User: How can an antibody grip a surface where acidic side chains crowd around an arginine, beside a small hydrophobic patch? The target is an Actinomycetes glyoxalase/bleomycin resistance protein/dioxygenase.

Target: MNAPTTTRPGAWPTLSYRDAEAAVRYLTEVVGFTESVVHPGGPDRPIAHAELLWPDGGGIMFGSEPTEPRWSGSAGGPGTGTAYLSTDDVAGVAARVAAAGWTVLRELAETDYGSREFAFLDPEGNAWSVGSYPGAQGG

Starting Fv: VH: QVQLVQSGAEVKKPGASVKVSCKAFGYTFTEFYLHWVRQAPGQGLEWVGWIKPESGYSNYAQKFQGRVTMTRDTSISTAYMELSRLRSDDTAVYYCAREGGEVFGLAIWGQGTMVTVSS VL: DIQMTQSPSSVSASVGDRVTIACRASESVGKFFNWYQQRPGKAPQLLIYAADNLASGVPSRFSGSGSGTDFTLTINSLQPEDFATYYCQQNLSSPSTFGGGTKLEIK

Co-folded model of the target and the binder:
């Protein structure tokens, strides 16, 4: 049995979006997530649940912000979430974010711990850091 | 050659339904979102909705919610828009239009289908 | 819904003129913003995508600029075929919305 070993993700950041249908589209097309699950909701919540996967492992969950109660996804609502994405193609993500005209919080630069990183806001104000540092892998 | 070809003009009475077709040629039908946009005589462009042909998932402008249904048949590369309970102010040319890729410009348009609603 | 406000609603100009058309979004759309040209009796055609990229086959006398809320279409040295109606569009947020149009007429 020589199947490749991948860490099965056990932690999934949960986010909230007012327009979750748009978020599925731009998080996949601009940021680089891949769509895994999208369950439609009713008229008040067009997306009940979405799961997007990150190519280098892990993923996120979100849905349309509910009218009440307002604690689905991010407890603070849209624009209050933050996450770090690890990739070998930080420059590619930065180029797509620039092409989309989104706000850059920190310009692409090398950190003193050897990571190339930048940070941005998506259209609803959730913040993303993207870097080449893959986290401590234990070895 | 990439193109979208729509079904012919329709004349309907108020209260009826209309189903407009849009057949895709020259590209992989399931790769791109397809939009429906209408234009009443002498007026501007009004977005009706989109469909993701791969899944059949769709999104409609609120004013059409409950009256419009967008579907597709991937085996014949054809999208459909059905509008029910027609009113005289639904008289318009209905276009299908395909996204061109990144940041969602509508690069390819059908020729339009005139739908006339009159008593 | 994001409102798209186009100005002017009409422009009268001569062949060879430079024309500028403005469009304002009620909230930021980044560069999820497009321009279309519609000649009488024809379907719209994509002119500019992502605020400032020329669509395939569009002459270089057309240019777009802007990001966020304020966008401009510029036509340098108008040609007879440029007399048409121009529409802006945001396609970031549902519902996608169009401006009211700018009709460009021969003076």
């Amino acid at each position: 049995m020589n199947a490749p070993t991948t860490t099965r993700p056990g932690a999934w950041p949960t986010l909230s979006y007012r327009d979750a249908e748009a978020a599925v589209r731009y998080l996949t097309e601009v940021v680089g997530f891949t769509e895994s699950v999208v369950h439609p909701g009713g008229p008040d919540r067009p997306i009940a649940h979405a799961e997007l996967l990150w190519p280098d492992g892990g993923g996120i969950m979100f849905g349309s912000e509910p009218t009440e109660p307002r604690w689905s996804g991010s407890a603070g609502g849209p624009g209050t979430g933050t996450a770090y994405l690890s990739t070998d193609d930080v420059a590619g993500v930065a180029a797509r974010v620039a092409a989309a005209g989104w706000t850059v919080l920190r310009e692409l630069a090398e950190t003193d711990y050897g990571s190339r990183e930048f940070a941005f806001l998506d259209p609803e104000g959730n913040a993303w850091s993207v870097g080449s540092y893959p986290g401590a892998q234990g070895g | 050659q990439v193109q979208l070809v729509q079904s012919g003009a329709e004349v309907k009475k108020p209260g009826a339904s209309v189903k407009v077709s849009c057949k895709a040629f020259g590209y992989t039908f399931t790769e791109f979102y397809l939009h429906w946009v209408r234009q009443a005589p002498g007026q501007g462009l009004e977005w009706v909705g989109w469909i993701k042909p791969e899944s059949g998932y769709s999104n409609y402008a609120q004013k059409f919610q409950g009256r419009v249904t967008m579907t597709r048949d991937t085996s014949i590369s054809t999208a459909y828009m059905e509008l029910s309970r027609l009113r005289s102010d639904d008289t318009a040319v209905y276009y299908c239009a395909r996204e061109g890729g990144e940041v969602f410009g509508l690069a390819i348009w059908g020729q339009g289908t005139m739908v006339t609603v009159s008593s | 819904d994001i409102q798209m406000t186009q100005s002017p609603s009409s422009v009268s100009a001569s062949v060879g003129d430079r024309v500028t058309i403005a469009c304002r979004a009620s909230e930021s759309v980044g560069k999820f913003f497009n321009w279309y040209q519609q000649r009488p009796g024809k379907a719209p055609q994509l002119l500019i995508y992502a605020a400032d990229n020329l669509a395939s086959g569009v002459p270089s006398r057309f240019s777009g600029s802007g990001s966020g809320t304020d966008f401009t279409l510029t036509i340098n040295s108008l040609q007879p075929e440029d007399f048409a109606t121009y529409y802006c569009q945001q396609n970031l947020s549902s519902p996608s919305t169009f401006g009211g149009g700018t009709k460009l007429e021969i003076k």

Model: It has to satisfy the charged groups it takes out of water while covering the nonpolar ones. The structures and binding effects here are computed, not measured, and may be mistaken. HC and LC mark the antibody's heavy and light chains, each numbered sequentially. Every mutant is compared with the template, the best design so far.

User: What does LC S93R do?

Model: It is expected to hurt badly. LC S93 in CDR-L3 hydrogen-bonds to target D19. Arginine might seem to suit an aspartate, but the mutant has no reliable binding pose, so perhaps the long side chain lacks room.

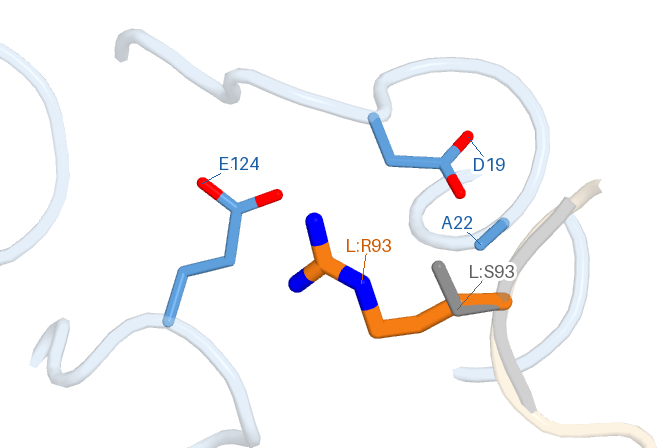
LC S93R overlaid on the template's pose near target D19, A22 and E124, with the old side chain gray, the new one orange and target residues blue. Dashes in these pictures mark polar contacts in a single prediction; the text goes by what most predictions agree on, which may be fewer bonds.

User: And HC F104Y?

Model: This is a far poorer predicted binder. HC F104 in CDR-H3 rests against target R25 and E29. Tyrosine adds only a hydroxyl, yet the mutant cannot be placed with confidence, leaving the cause unclear.

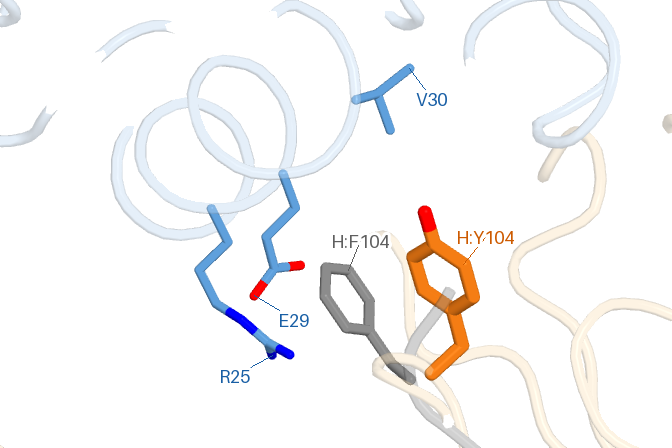
HC F104Y beside target R25, E29 and V30.

User: What about HC Y33Q+Y57W?

Model: The pair is predicted to diminish binding sharply. HC Y33 in CDR-H1 lies against target R25. HC Y57 in CDR-H2 hydrogen-bonds to target E21 and the P46 backbone, and contacts P40 and I47. Glutamine removes a ring and tryptophan trades a hydroxyl for bulk, but the resulting pose is uncertain and neither can be blamed alone.

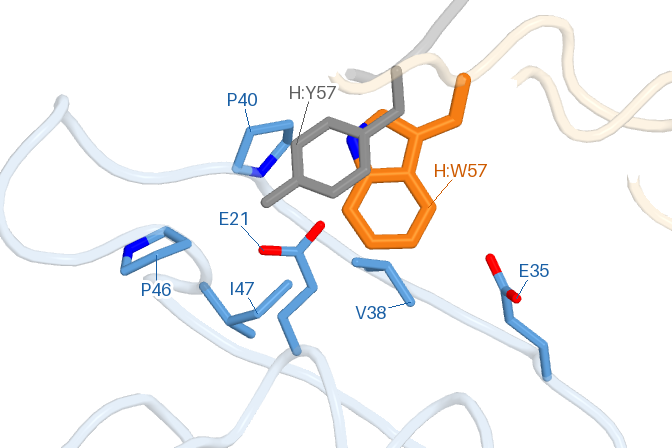
HC Y57W among target E21, E35, V38, P40, P46 and I47.

User: How does HC Y57R fare?

Model: It is expected to help, and becomes the template. The tyrosine's contacts give way to salt bridges with target E21 and E35 and packing against V38. Arginine's broad, positive guanidinium group probably suits the space between these glutamates.

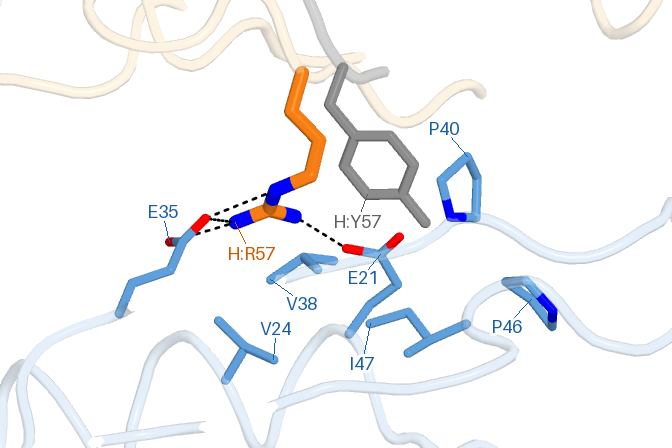
HC Y57R with target residues including E21, E35 and V38.

User: What happens with HC E102K+V103F?

Model: This is a better predicted binder, and both CDR-H3 mutations carry forward. HC E102 has no stable contact, and the lysine only brushes target E29. HC V103 grazes target A99, whereas phenylalanine covers A99 and A100 and hydrogen-bonds through its backbone to E29. HC W50 loses its packing against target R25. Better nonpolar coverage and a more suitable charge could each contribute.

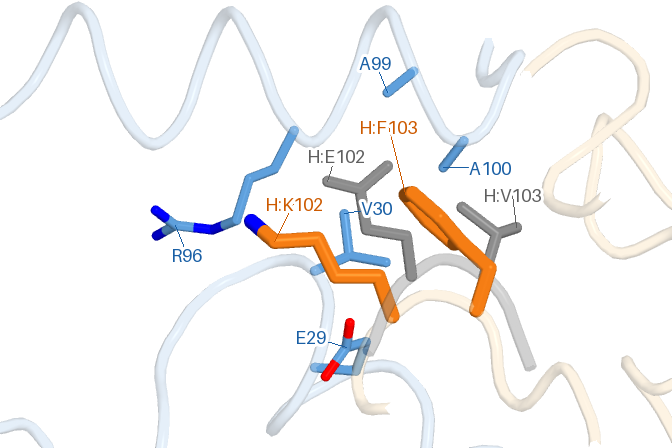
HC E102K+V103F near target E29, V30, R96, A99 and A100.

User: And HC G101D + LC G30D?

Model: Together they are expected to hurt severely. HC G101 lightly touches target E29, and LC G30 skims target A100 and G101. No dependable pose emerges for the mutant. Aspartate could crowd either spot, strain a loop or repel target E29.

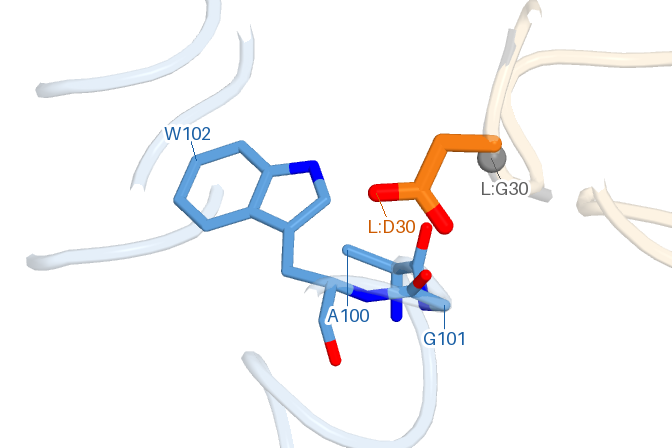
LC G30D overlaid on the template's pose near target A100, G101 and W102.

User: What comes of HC W50Y+R57K?

Model: Predicted binding diminishes. Either ring at HC 50 makes only glancing contact with target E21 and R25. HC K57 merely grazes target P40, giving up arginine's bridges to E21 and E35 and its contact with V38, although HC N59 gains a hydrogen bond to target E21. The lost bridges are the likelier cause, but the mutations are not separated.

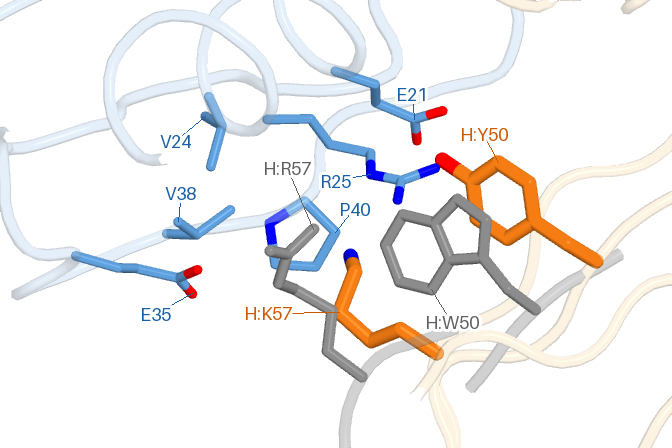
HC W50Y+R57K with target E21, V24, R25, E35, V38 and P40.

User: What does HC S58T do?

Model: Predicted binding is essentially unchanged, so the template stays. Neither serine nor threonine keeps in contact with the target from this CDR-H2 position, which may explain why an extra methyl matters little.

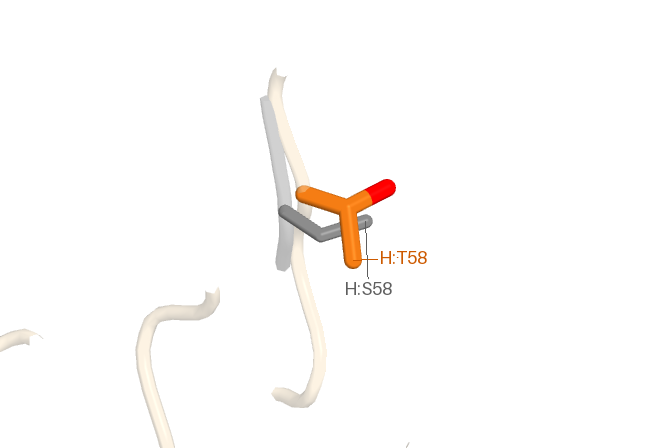
HC S58T, with no target residue close enough to draw.

User: And HC Y33D?

Model: It makes a much poorer predicted binder. In this template, HC Y33 leans on target R25 and hydrogen-bonds to E35. Aspartate hardly reaches R25, and the salt bridge from HC K52 to target E35 also disappears. A short acid probably cannot replace the ring's packing, and may repel that glutamate.

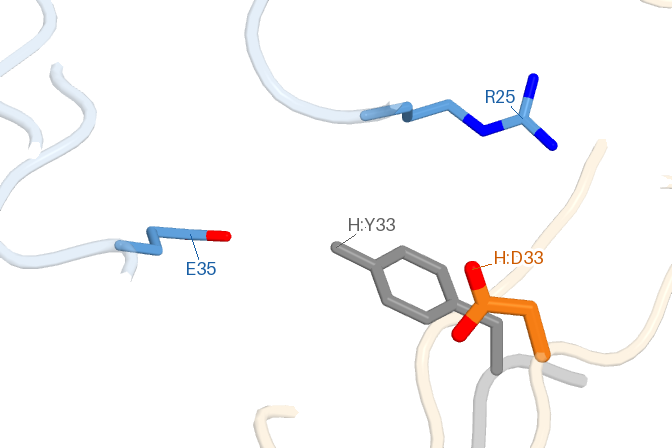
HC Y33D beside target R25 and E35.

User: How does HC F104Y behave on the current template?

Model: Here it is predicted to be roughly neutral, and is not kept. Tyrosine loses phenylalanine's packing against target R25 and E29, HC F103 leaves target A100, and HC E99 comes near the like charge of target E29. These contacts do not explain the even result. Given the earlier sharp drop, the mutation's cost apparently depends on the surrounding sequence.

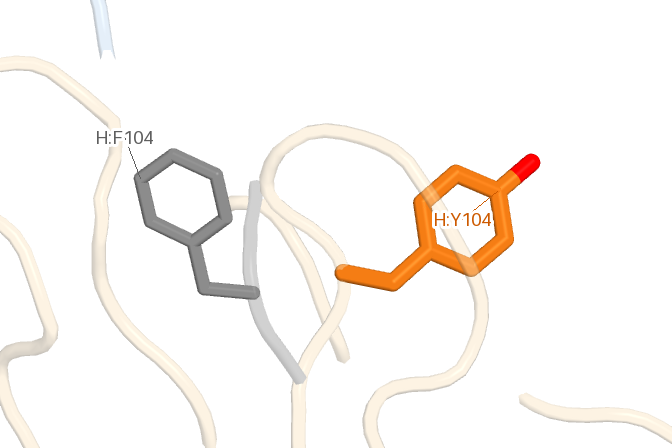
HC F104Y with the template overlaid on the new pose and no target residue near enough to draw.

User: What about LC P95N?

Model: It is predicted to boost binding and joins the template. Neither residue holds a target contact, but neighboring LC S94 gains a hydrogen bond to target D19 and packing against E21, while HC F103 settles against target E29. Replacing the rigid proline may let CDR-L3 fit more closely.

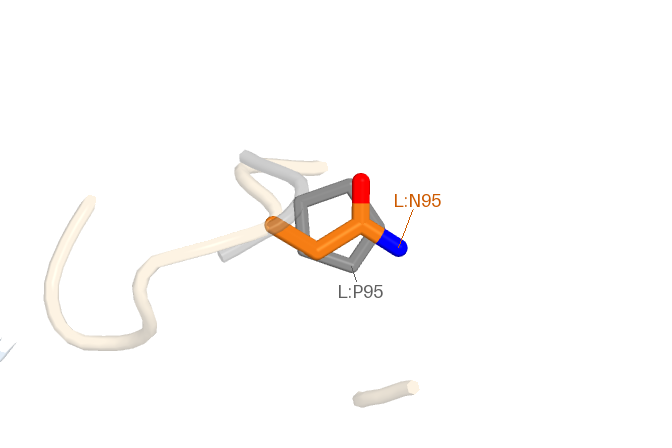
LC P95N, with no target residue within drawing range.

User: And HC N59K?

Model: It is expected to make little difference, so asparagine stays. Lysine turns a faint contact with target E21 into a salt bridge, and LC S94 gains contact with target A22. Since HC R57 already pairs with that glutamate, another cation may barely repay the cost of shedding water.

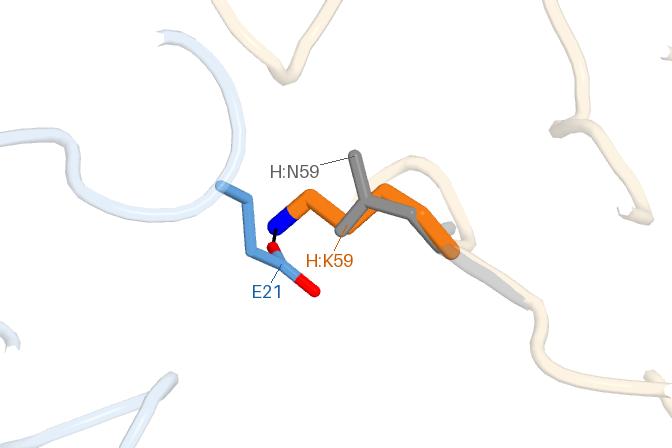
HC N59K beside target E21.

User: What does HC F103N + LC K31V give?

Model: A far poorer predicted binder. HC N103 loses phenylalanine's hold on target E29, A99 and A100. LC V31 in CDR-L1 still meets target A100 and G101, but lacks lysine's contact with A99 and the backbone hydrogen bond to A100. HC K52 also loses its bridge to target E35, and LC F32 leaves target V30. New packing of HC K102 against target R96 and HC F104 against target Y26 apparently cannot compensate. Either mutation, or both, could be responsible.

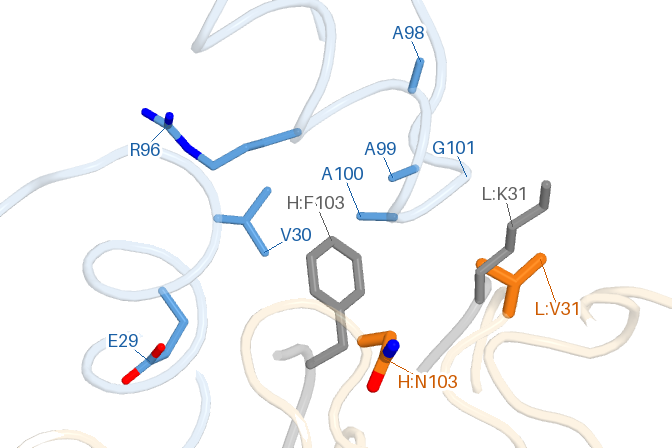
HC F103N + LC K31V near target E29, V30, R96 and A98 through G101.

User: How about HC E99K?

Model: That is expected to hurt greatly. HC E99 in CDR-H3 forms a salt bridge with target R25, whereas lysine pairs with target E29. HC F104 loses its packing against both, and HC K102 approaches the like charge of target R96, although the LC N91 and L92 backbones gain hydrogen bonds to target R25. Switching partners seems to disturb the loop's fit.

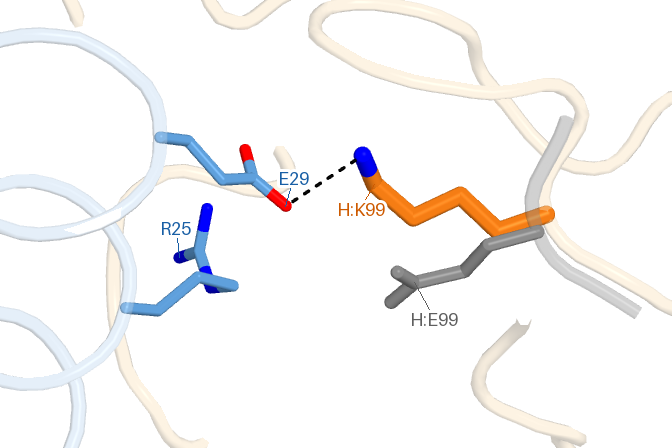
HC E99K with target R25 and E29.

User: Which design comes out best overall?

Model: The one carrying HC Y57R+E102K+V103F and LC P95N. It is a far better predicted binder than the start, with a confidently modelled interface.

Final Fv: VH: QVQLVQSGAEVKKPGASVKVSCKAFGYTFTEFYLHWVRQAPGQGLEWVGWIKPESGRSNYAQKFQGRVTMTRDTSISTAYMELSRLRSDDTAVYYCAREGGKFFGLAIWGQGTMVTVSS VL: DIQMTQSPSSVSASVGDRVTIACRASESVGKFFNWYQQRPGKAPQLLIYAADNLASGVPSRFSGSGSGTDFTLTINSLQPEDFATYYCQQNLSSNSTFGGGTKLEIK

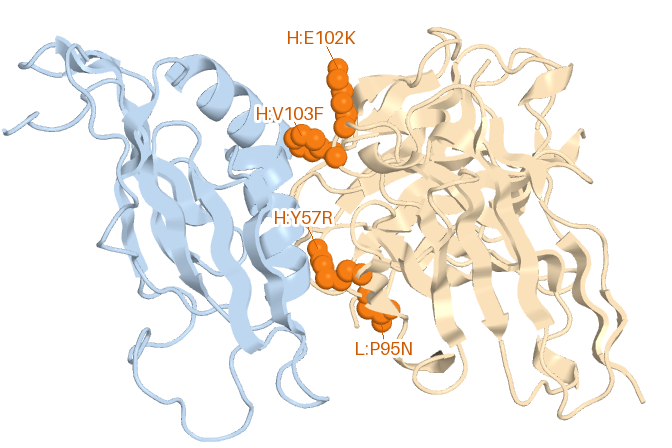
The final complex, with the target pale blue, the binder pale orange and side chains that differ from the start as orange spheres.

User: So what does this target want from a binder?

Model: The predictions favor precisely placed charges: arginine at HC 57 spanning target E21 and E35, lysine at HC 52 also meeting E35, and glutamate at HC 99 facing target R25. They favor aromatic rings alongside, with HC Y33 and F104 against target R25, and HC F103, assessed only in paired mutations, over target E29, A99 and A100.

In the modelled light chain, LC K31 and F32 cover the patch around target A100, LC L92 meets target Y26 and P123, and small, polar LC S94 bonds to target D19, with asparagine preferred over proline at LC 95.

The predictions argue against an acid at HC 33, charge reversal at HC 99 and arginine at LC 93. Paired mutants also suggest caution over replacing the interface glycines with aspartate, shortening HC F103 and LC K31, or treating lysine as a substitute for HC R57.